Student: The target is a glutathione S-transferase domain protein from Cyanobacteriota.

Target sequence: MEAITMELLYRIAPVADVHAAKAQGYFESADLAAEGFIHCSFLHQVIGVSRRHYAGQQGLVLFSIDPAAVDCEIRVENTSGGTELYPHIYGRVPWAAVKQVYEDTYDQAGMFTLPVELR

Starting minibinder: MLRLLLALLEILIRLAVRAGEERRRELMITINRLIAVIVQFIETEEEEQEVRDVIERLAPPKMRRRMLRFLRFARARWEPYRRREGGGEGDQ

Co-folded model of the target and the binder:
Amino acid sequence: MEAITMELLYRIAPVADVHAAKAQGYFESADLAAEGFIHCSFLHQVIGVSRRHYAGQQGLVLFSIDPAAVDCEIRVENTSGGTELYPHIYGRVPWAAVKQVYEDTYDQAGMFTLPVELR
Amino acid sequence: MLRLLLALLEILIRLAVRAGEERRRELMITINRLIAVIVQFIETEEEEQEVRDVIERLAPPKMRRRMLRFLRFARARWEPYRRREGGGEGDQ
């Protein structure tokens, strides 16, 4: 039983920011500038984050990140006062670390939802 | 199994040290993927120190820092007895 795979990290972001990241070769965000790290999620945390922090917003996509290809520190920590730990990336994310971009991120009611491949 | 994985880690680090920039970048990803596997076989603090010793002995400072930071991330992810917490809220 050696089929061991590392869990991917996930980020919700405006589609324009992802397009810019592809063009420039790395992803960065306002939270990196303001807080010193990019907030990310494990897969099971994505929907909860979408409800708490992105309610009512449109134009958001989801992308996955291979943590082995990230060249800065990743911490799994609690900075919000809750009891759940989240992955934080202390630097910009090289485009080479982006595994897949998912654009099918809204249901018919306009609510953010997991892409079909991730269900 | 740990001893075999550490031998492989040593080989990869030595290859990465000799490589040009492009190949070193690719090897560093492979090295970190191997570290993620290695942490699943660490059972004691002494074994974790063995992994650190290989990295510290063989890797130049920039590579060493990246590998040790990734080791800490991977180790925290695979230590369920220390890190399991239920149903909290997080930030993004």
């Amino acid at each position: 039983m050696e089929a061991i795979t590392m869990e991917l990290l996930y980020r919700i972001a405006p589609v324009a920011d992802v397009h810019a990241a592809k063009a420039q070769g790395y992803f960065e965000s306002a939270d990196l500038a303001a807080e010193g790290f990019i907030h990310c999620s494990f897969l099971h945390q994505v929907i909860g984050v979408s409800r708490r922090h992105y309610a009512g917003q449109q134009g958001l996509v989801l992308f996955s990140i291979d943590p082995a290809a990230v060249d800065c520190e990743i911490r799994v920590e609690n900075t919000s006062g809750g009891t759940e730990l989240y992955p934080h990336i202390y630097g910009r994310v090289p485009w080479a670390a982006v595994k897949q971009v998912y654009e099918d991120t809204y249901d018919q009611a306009g609510m953010f939802t997991l892409p079909v491949e991730l269900r | 199994m740990l001893r075999l994985l550490l031998a492989l880690l040593e080989i990869l680090i030595r290859l990465a040290v000799r490589a040009g920039e492009e190949r070193r970048r690719e090897l560093m990803i492979t090295i970190n993927r191997l570290i993620a596997v290695i942490v699943q076989f660490i059972e004691t603090e002494e074994e974790e120190q063995e992994v650190r010793d290989v990295i510290e002995r063989l890797a130049p400072p920039k590579m060493r820092r990246r590998m040790l930071r990734f080791l800490r991330f991977a180790r925290a992810r695979w230590e369920p007895y220390r890190r399991r917490e239920g149903g909290g809220e997080g930030d993004q």

All structures and binding effects here are computed estimates, untested by experiment.

Should the first round's binder, with Arg77Met and Asp91Asn, be considered a gain-of-binding variant?

Tutor: Yes, it gains predicted binding and becomes the running best. In the binder's fourth helix, Arg77 forms a salt bridge with target Glu7 and touches Phe42; Met77 lies against both without the charge. Loop residue 91 loses its faint contacts. An uncharged side chain may suit the spot beside target Phe42, but the paired substitutions and a shifted pose leave the cause open.

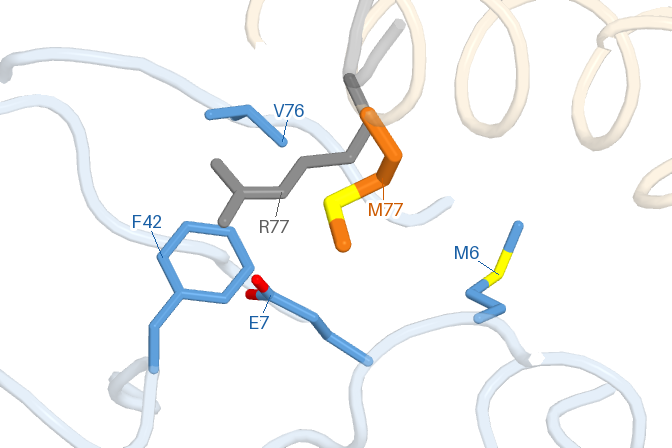
Arg77Met near target Met6, Glu7, Phe42 and Val76, with the old side chain gray, the new one orange and target residues blue. Here and below, any dashes link polar atoms that lie close in one sampled model; the text counts only contacts that most of the models share.

Student: True or false: with Glu47Asp and Glu50Arg, the binder no longer binds as well as the running best.

Tutor: False; it is predicted to bind about as well, and the running best stays. Neither third-helix position makes lasting contact with the target, before or after. The pose shifts and binder Phe41 meets target Met1, without evident benefit.

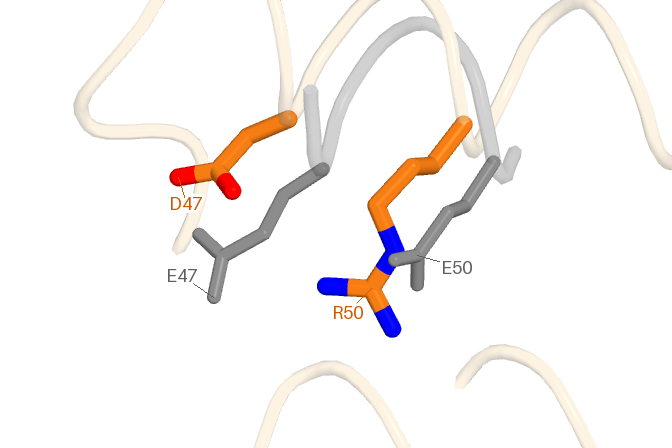
Glu47Asp and Glu50Arg, with no target residue close enough to draw.

Student: Does Asn32Phe with Phe70Gln favor or disfavor binding?

Tutor: It strongly disfavors predicted binding and is dropped. In the running best, Asn32 hydrogen-bonds to the backbone of target Ala68, while Phe70 covers target Met6, Pro67 and Ala68. Polar glutamine may suit that nonpolar patch poorly, but the variant cannot be placed reliably, so its contacts are unknown.

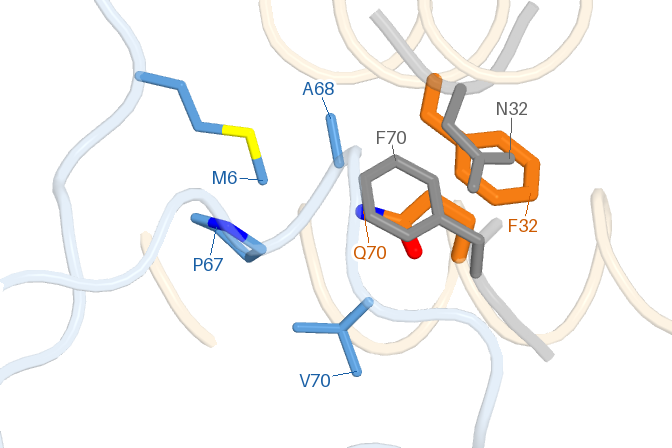
Phe70Gln and Asn32Phe with target Met6, Pro67, Ala68 and Val70.

Student: Do Arg69Gly and Phe70Val reduce the binder's hold on the target?

Tutor: Yes, the modeled hold is greatly reduced, and neither is kept. Glycine removes Arg69's salt bridge to target Glu73. Val70 still reaches target Met6, but no longer Pro67 or Ala68. Both losses could matter, and glycine also tends to destabilize helices.

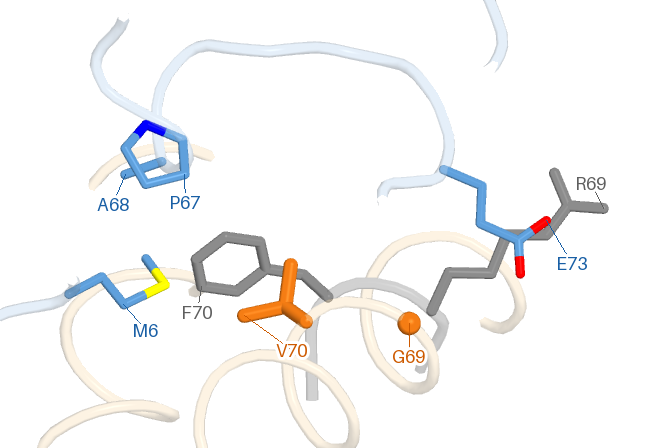
Phe70Val and Arg69Gly with target Met6, Pro67, Ala68 and Glu73.

Student: Up, down, or flat: binding after Phe70Gln and Arg72Tyr?

Tutor: Sharply down in the prediction, so the running best stands. The substitutions remove Phe70's ring and the charge that pairs Arg72 with target Glu73, and no dependable pose emerges. Phe70 is a recurring suspect, though it has not been changed alone.

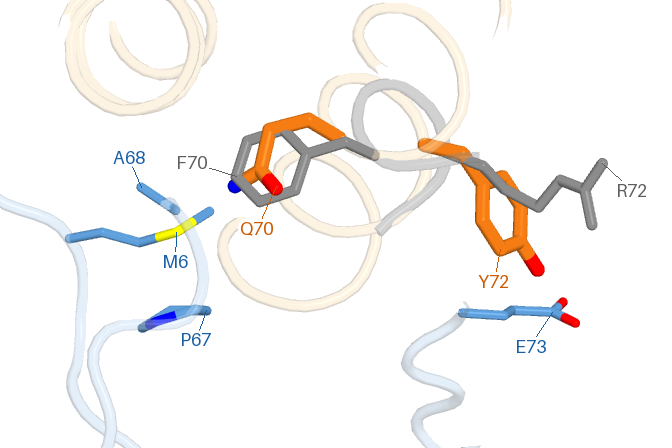
Phe70Gln and Arg72Tyr with target Met6, Pro67, Ala68 and Glu73.

Student: Is Leu2Ile with Ile29Arg a gain-of-binding variant?

Tutor: No, it loses predicted binding and is set aside. Binder position 2 has no stable contact either way. In the second helix, Arg29 keeps isoleucine's contacts with target Ala68 and Ala69 and adds a hydrogen bond to the Ala96 backbone, while the pose shifts. Placing a charge against two alanines may cost more than that bond returns.

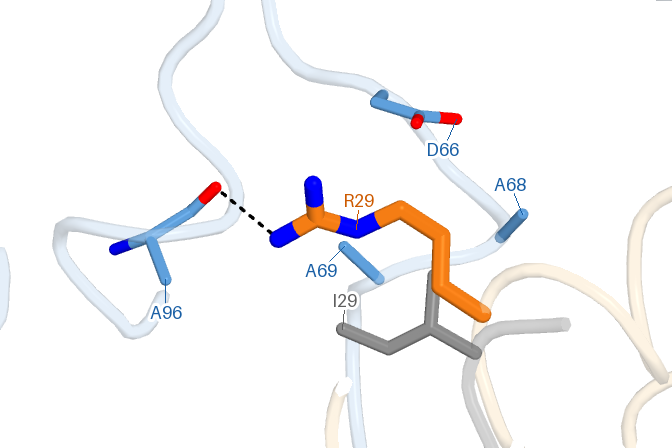
Ile29Arg with target Asp66, Ala68, Ala69 and Ala96.

Student: True or false: with Ile29Val and Phe70Val, the binder falls short of the running best.

Tutor: True, it is expected to bind far less well and is discarded. Both substitutions shrink nonpolar side chains that rest on the target's helical Pro67 to Ala69 stretch. Poorer coverage is a plausible cause, but there is no trustworthy pose to check.

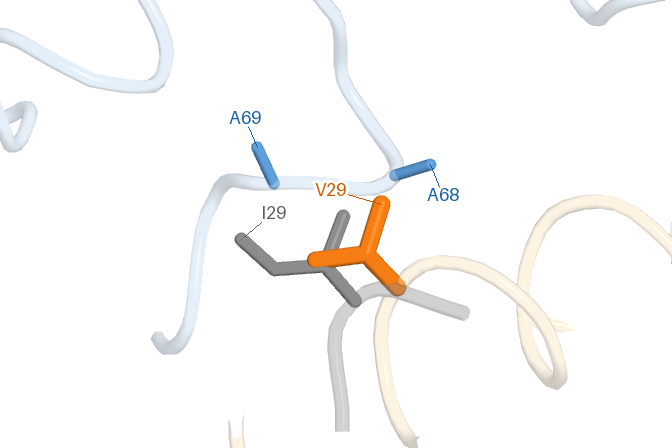
Ile29Val with target Ala68 and Ala69.

Student: Comment on whether Val39Ala with Met77Tyr favors or disfavors binding.

Tutor: It favors predicted binding, and both enter the running best. Binder position 39 makes no lasting contact in either form. Tyr77 keeps methionine's contacts with target Glu7 and Phe42, adds Met6 and hydrogen-bonds to the Glu7 backbone. A ring with a hydroxyl seems suited to this partly nonpolar, partly polar site.

Elsewhere, binder Gln40 gains target Ala3 and binder Trp78 gains target Met6, while the binder's Asn32 loses its hydrogen bond and its Phe70 leaves target Met6.

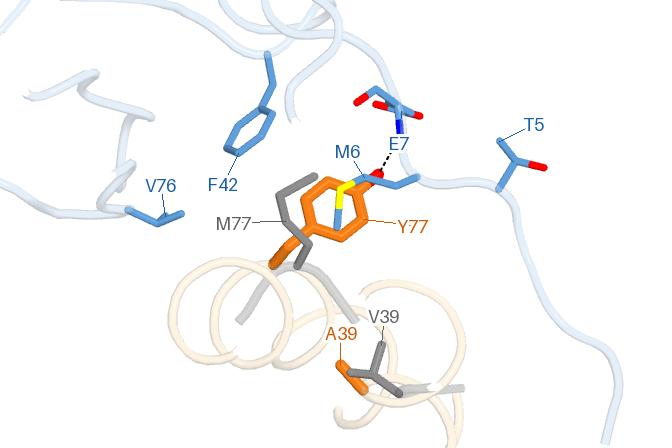
Met77Tyr and Val39Ala with target Thr5, Met6, Glu7, Phe42 and Val76.

Student: Do Pro80Leu and Asn91Ser weaken the binder's hold?

Tutor: No, the computed hold becomes firmer, making this the running best. Leu80 reaches target Phe42, where proline made no steady contact; binder residue 91 stays unengaged. Binder Tyr81 now meets target Ile4, and binder Arg84 forms a salt bridge with target Glu7 and touches His44. Proline disrupts helical hydrogen bonding, so replacing it may help this end of the fourth helix settle onto the target.

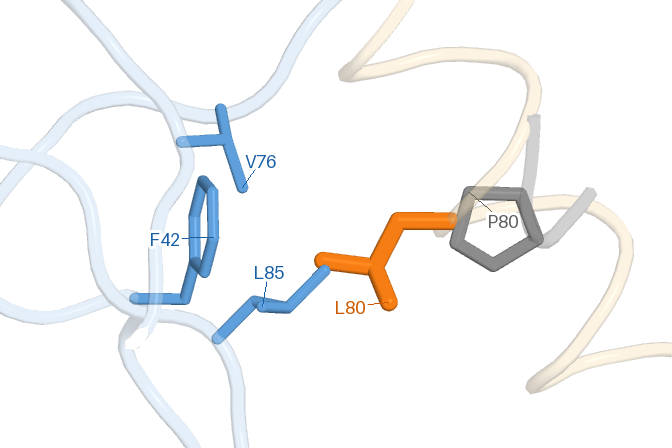
Pro80Leu with target Phe42, Val76 and Leu85.

Student: Up, down, or flat: binding after Tyr77Met and Tyr81Phe?

Tutor: Down, by prediction, so both tyrosines stay. Met77 still touches target Met6, Glu7 and Phe42, but lacks the hydrogen bonds Tyr77 now makes to Glu7's backbone and side chain. Binder residue 81 moves from target Ile4 to Glu7, Phe42 and His44, and contacts with target Ala3 disappear. Either the missing bonds or the rearrangement could be responsible.

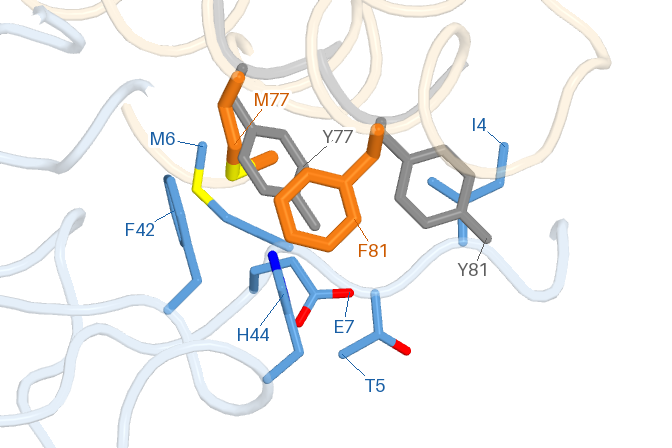
Tyr77Met and Tyr81Phe with target Ile4, Met6, Glu7, Phe42 and His44.

Student: Should Ala74Val with Leu80Gly count as a gain-of-binding variant?

Tutor: No, it loses modeled binding and is not carried forward. Val74 rests against target Met6, which alanine only grazes, but Gly80 gives up target Phe42. Binder Ala36 also leaves target Met6, and binder Tyr77 loses its bond to the target's Glu7 side chain. Glycine may cost both packing and helix stability, though valine could contribute.

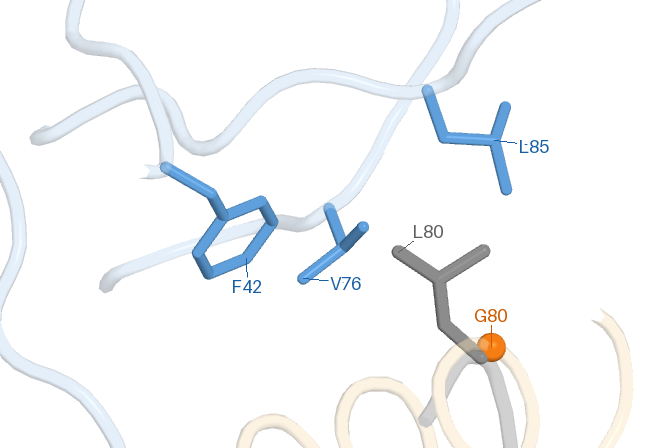
Leu80Gly with target Phe42, Val76 and Leu85.

Student: True or false: with Asn32Trp and Phe73Tyr, the binder no longer matches the running best.

Tutor: True, predicted binding is much weaker, and the pair is dropped. Phe73 sits among target Met6, Pro67, Ile74 and Val76; Tyr73 misses Pro67. Trp32 still touches target Ala68, but binder Ile29 loses target Ala68 and Ala69, and binder Ala76 loses target Val76. Bulky tryptophan might push the second helix away, but this round cannot separate the substitutions.

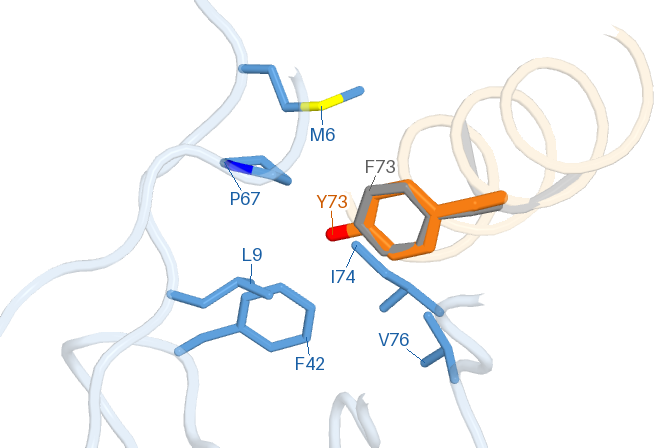
Phe73Tyr with target Met6, Pro67, Ile74 and Val76.

Student: Does Phe73Leu with Arg84Ser favor or disfavor binding?

Tutor: It heavily disfavors computed binding, so the running best remains. Leu73 retains target Met6 and Ile74 but loses Pro67 and Val76, suggesting that it underfills the site. Ser84 makes neither arginine's salt bridge to target Glu7 nor its hydrogen bond to His44. Separate parts of the interface suffer together, so neither substitution takes all the blame.

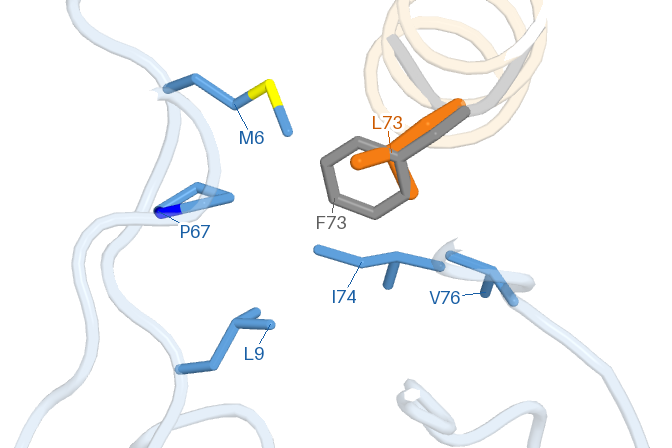
Phe73Leu with target Met6, Pro67, Ile74 and Val76.

Student: Do Asn32Pro and Tyr77Met reduce how well the binder holds on?

Tutor: Yes, the predicted hold is reduced, and neither is adopted. Pro32 still touches target Ala68, though proline may strain the second helix. Met77 again preserves packing but loses the hydrogen bonds to target Glu7. That repetition supports a role for the tyrosine hydroxyl without isolating it.

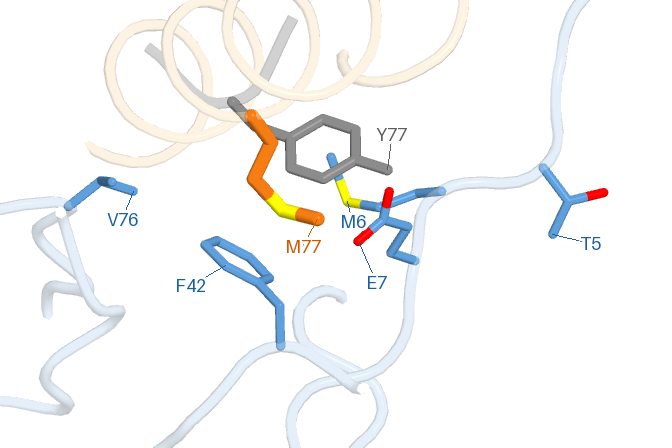
Tyr77Met with target Thr5, Met6, Glu7, Phe42 and Val76.

Student: Up, down, or flat: binding after Ile29Leu and Phe73Gln?

Tutor: Far down in the model, leaving the running best unchanged. Leu29 preserves contact with target Ala68 and Ala69. Gln73 touches target Glu73 and Ile74 and hydrogen-bonds to the latter's backbone, but abandons Met6, Pro67 and Val76. Other contacts rearrange, with binder Leu80 leaving target Phe42. New hydrogen bonds apparently fail to replace the lost nonpolar packing.

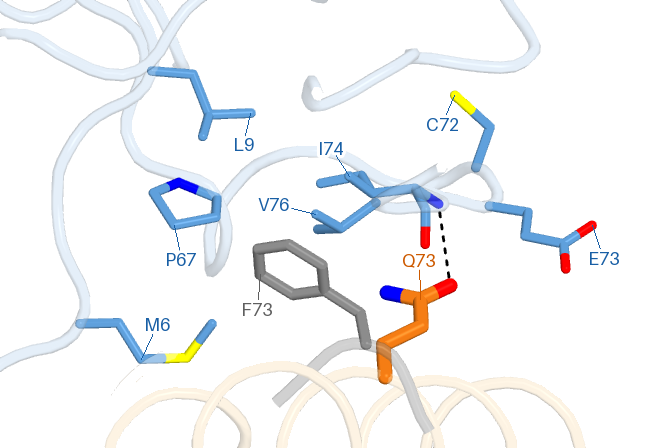
Phe73Gln with target Met6, Pro67, Glu73, Ile74 and Val76.

Student: Is Arg33Met with Phe41His a gain-of-binding variant?

Tutor: No, the predicted effect is neutral, so neither is retained. Met33 loses arginine's salt bridge to target Asp66 and only brushes Ala68, but also removes a positive charge near target Lys99. Those effects may offset each other. His41 just grazes target Ala3, where phenylalanine made fuller contact.

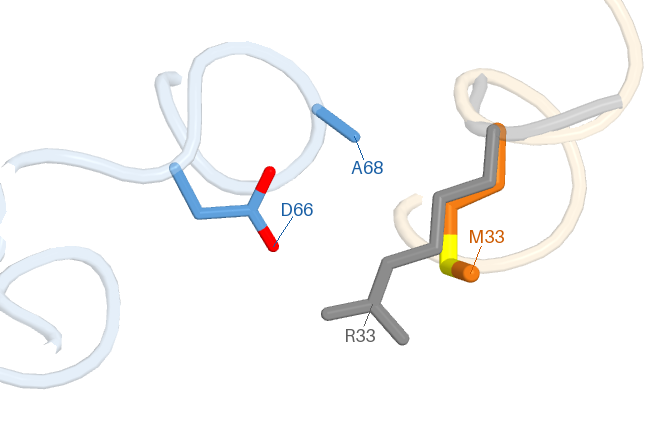
Arg33Met with target Asp66 and Ala68.

Student: True or false: with Phe73Tyr and Leu80Met, the binder binds less well than the running best.

Tutor: False; expected binding is about equal, and the running best stays. Tyr73 again misses target Pro67, while Met80 keeps target Phe42 and adds Val76 and Leu85. Tyrosine is therefore tolerable in this pairing. Either Trp32 drove the earlier drop, or Met80 compensates here, or both.

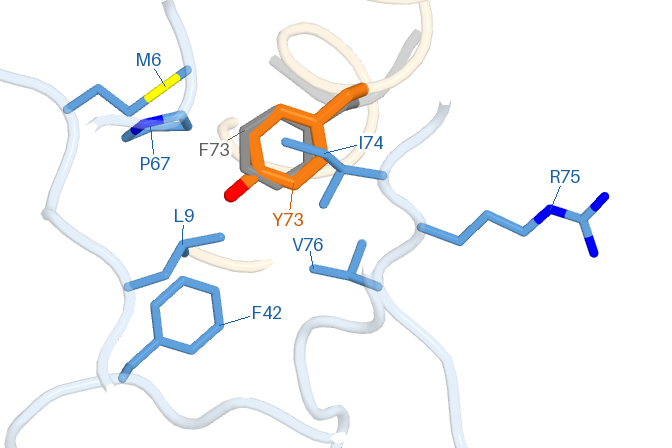
Phe73Tyr with target Met6, Phe42, Pro67, Ile74 and Val76.

Student: Comment on whether Met28Phe with Ala76Leu favors or disfavors binding.

Tutor: It does neither in the prediction and is not kept. Binder residue 28 only skims target Ala68 in either form, and Leu76 touches target Val76 as alanine does. Binder Leu80 trades target Phe42 for Leu85. The extra bulk seems to find little new surface.

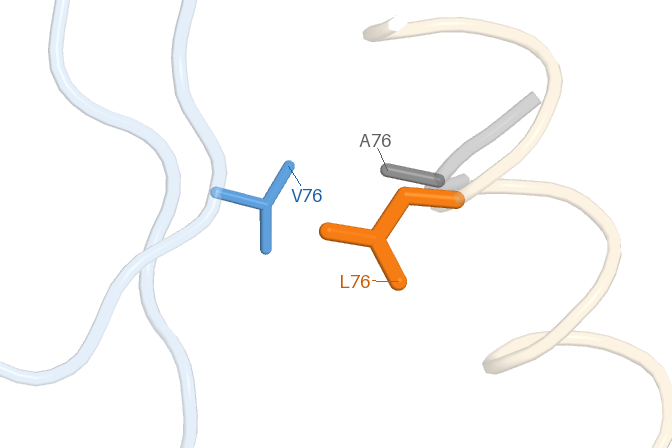
Ala76Leu with target Val76.

Student: Which design is best overall?

Tutor: The running best from round nine, carrying Val39Ala, Arg77Tyr, Pro80Leu and Asp91Ser relative to the start. It is predicted to bind far better than the starting design, with a confidently modeled interface.

Final sequence: MLRLLLALLEILIRLAVRAGEERRRELMITINRLIAVIAQFIETEEEEQEVRDVIERLAPPKMRRRMLRFLRFARAYWELYRRREGGGEGSQ

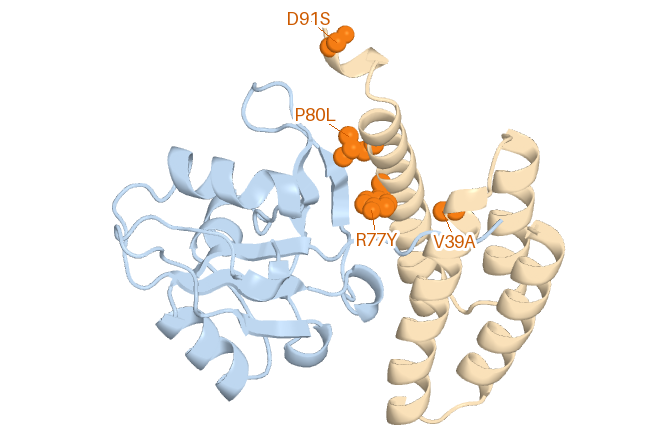
The final complex, with the target pale blue, the binder pale orange and side chains that differ from the start as orange spheres.

Student: What does this target want from a binder?

Tutor: The predictions favor a fourth helix that lays large nonpolar side chains across the target: Phe70 on target Pro67 and Ala68, and Phe73 among target Met6, Pro67, Ile74 and Val76. Further along, they favor Tyr77, combining packing with hydrogen bonds to target Glu7; a helix-friendly nonpolar residue such as Leu80 on target Phe42; and Arg84 reaching target Glu7 and His44. From the second helix, nonpolar Ile29 covers target Ala68 and Ala69.

They argue against smaller or polar replacements for the rings at binder positions 70 and 73, methionine in place of Tyr77, proline or glycine at 80, arginine at 29, and bulky rings or proline at 32. Because the substitutions all come in pairs, these preferences are inferences, best supported where a pattern repeats across rounds.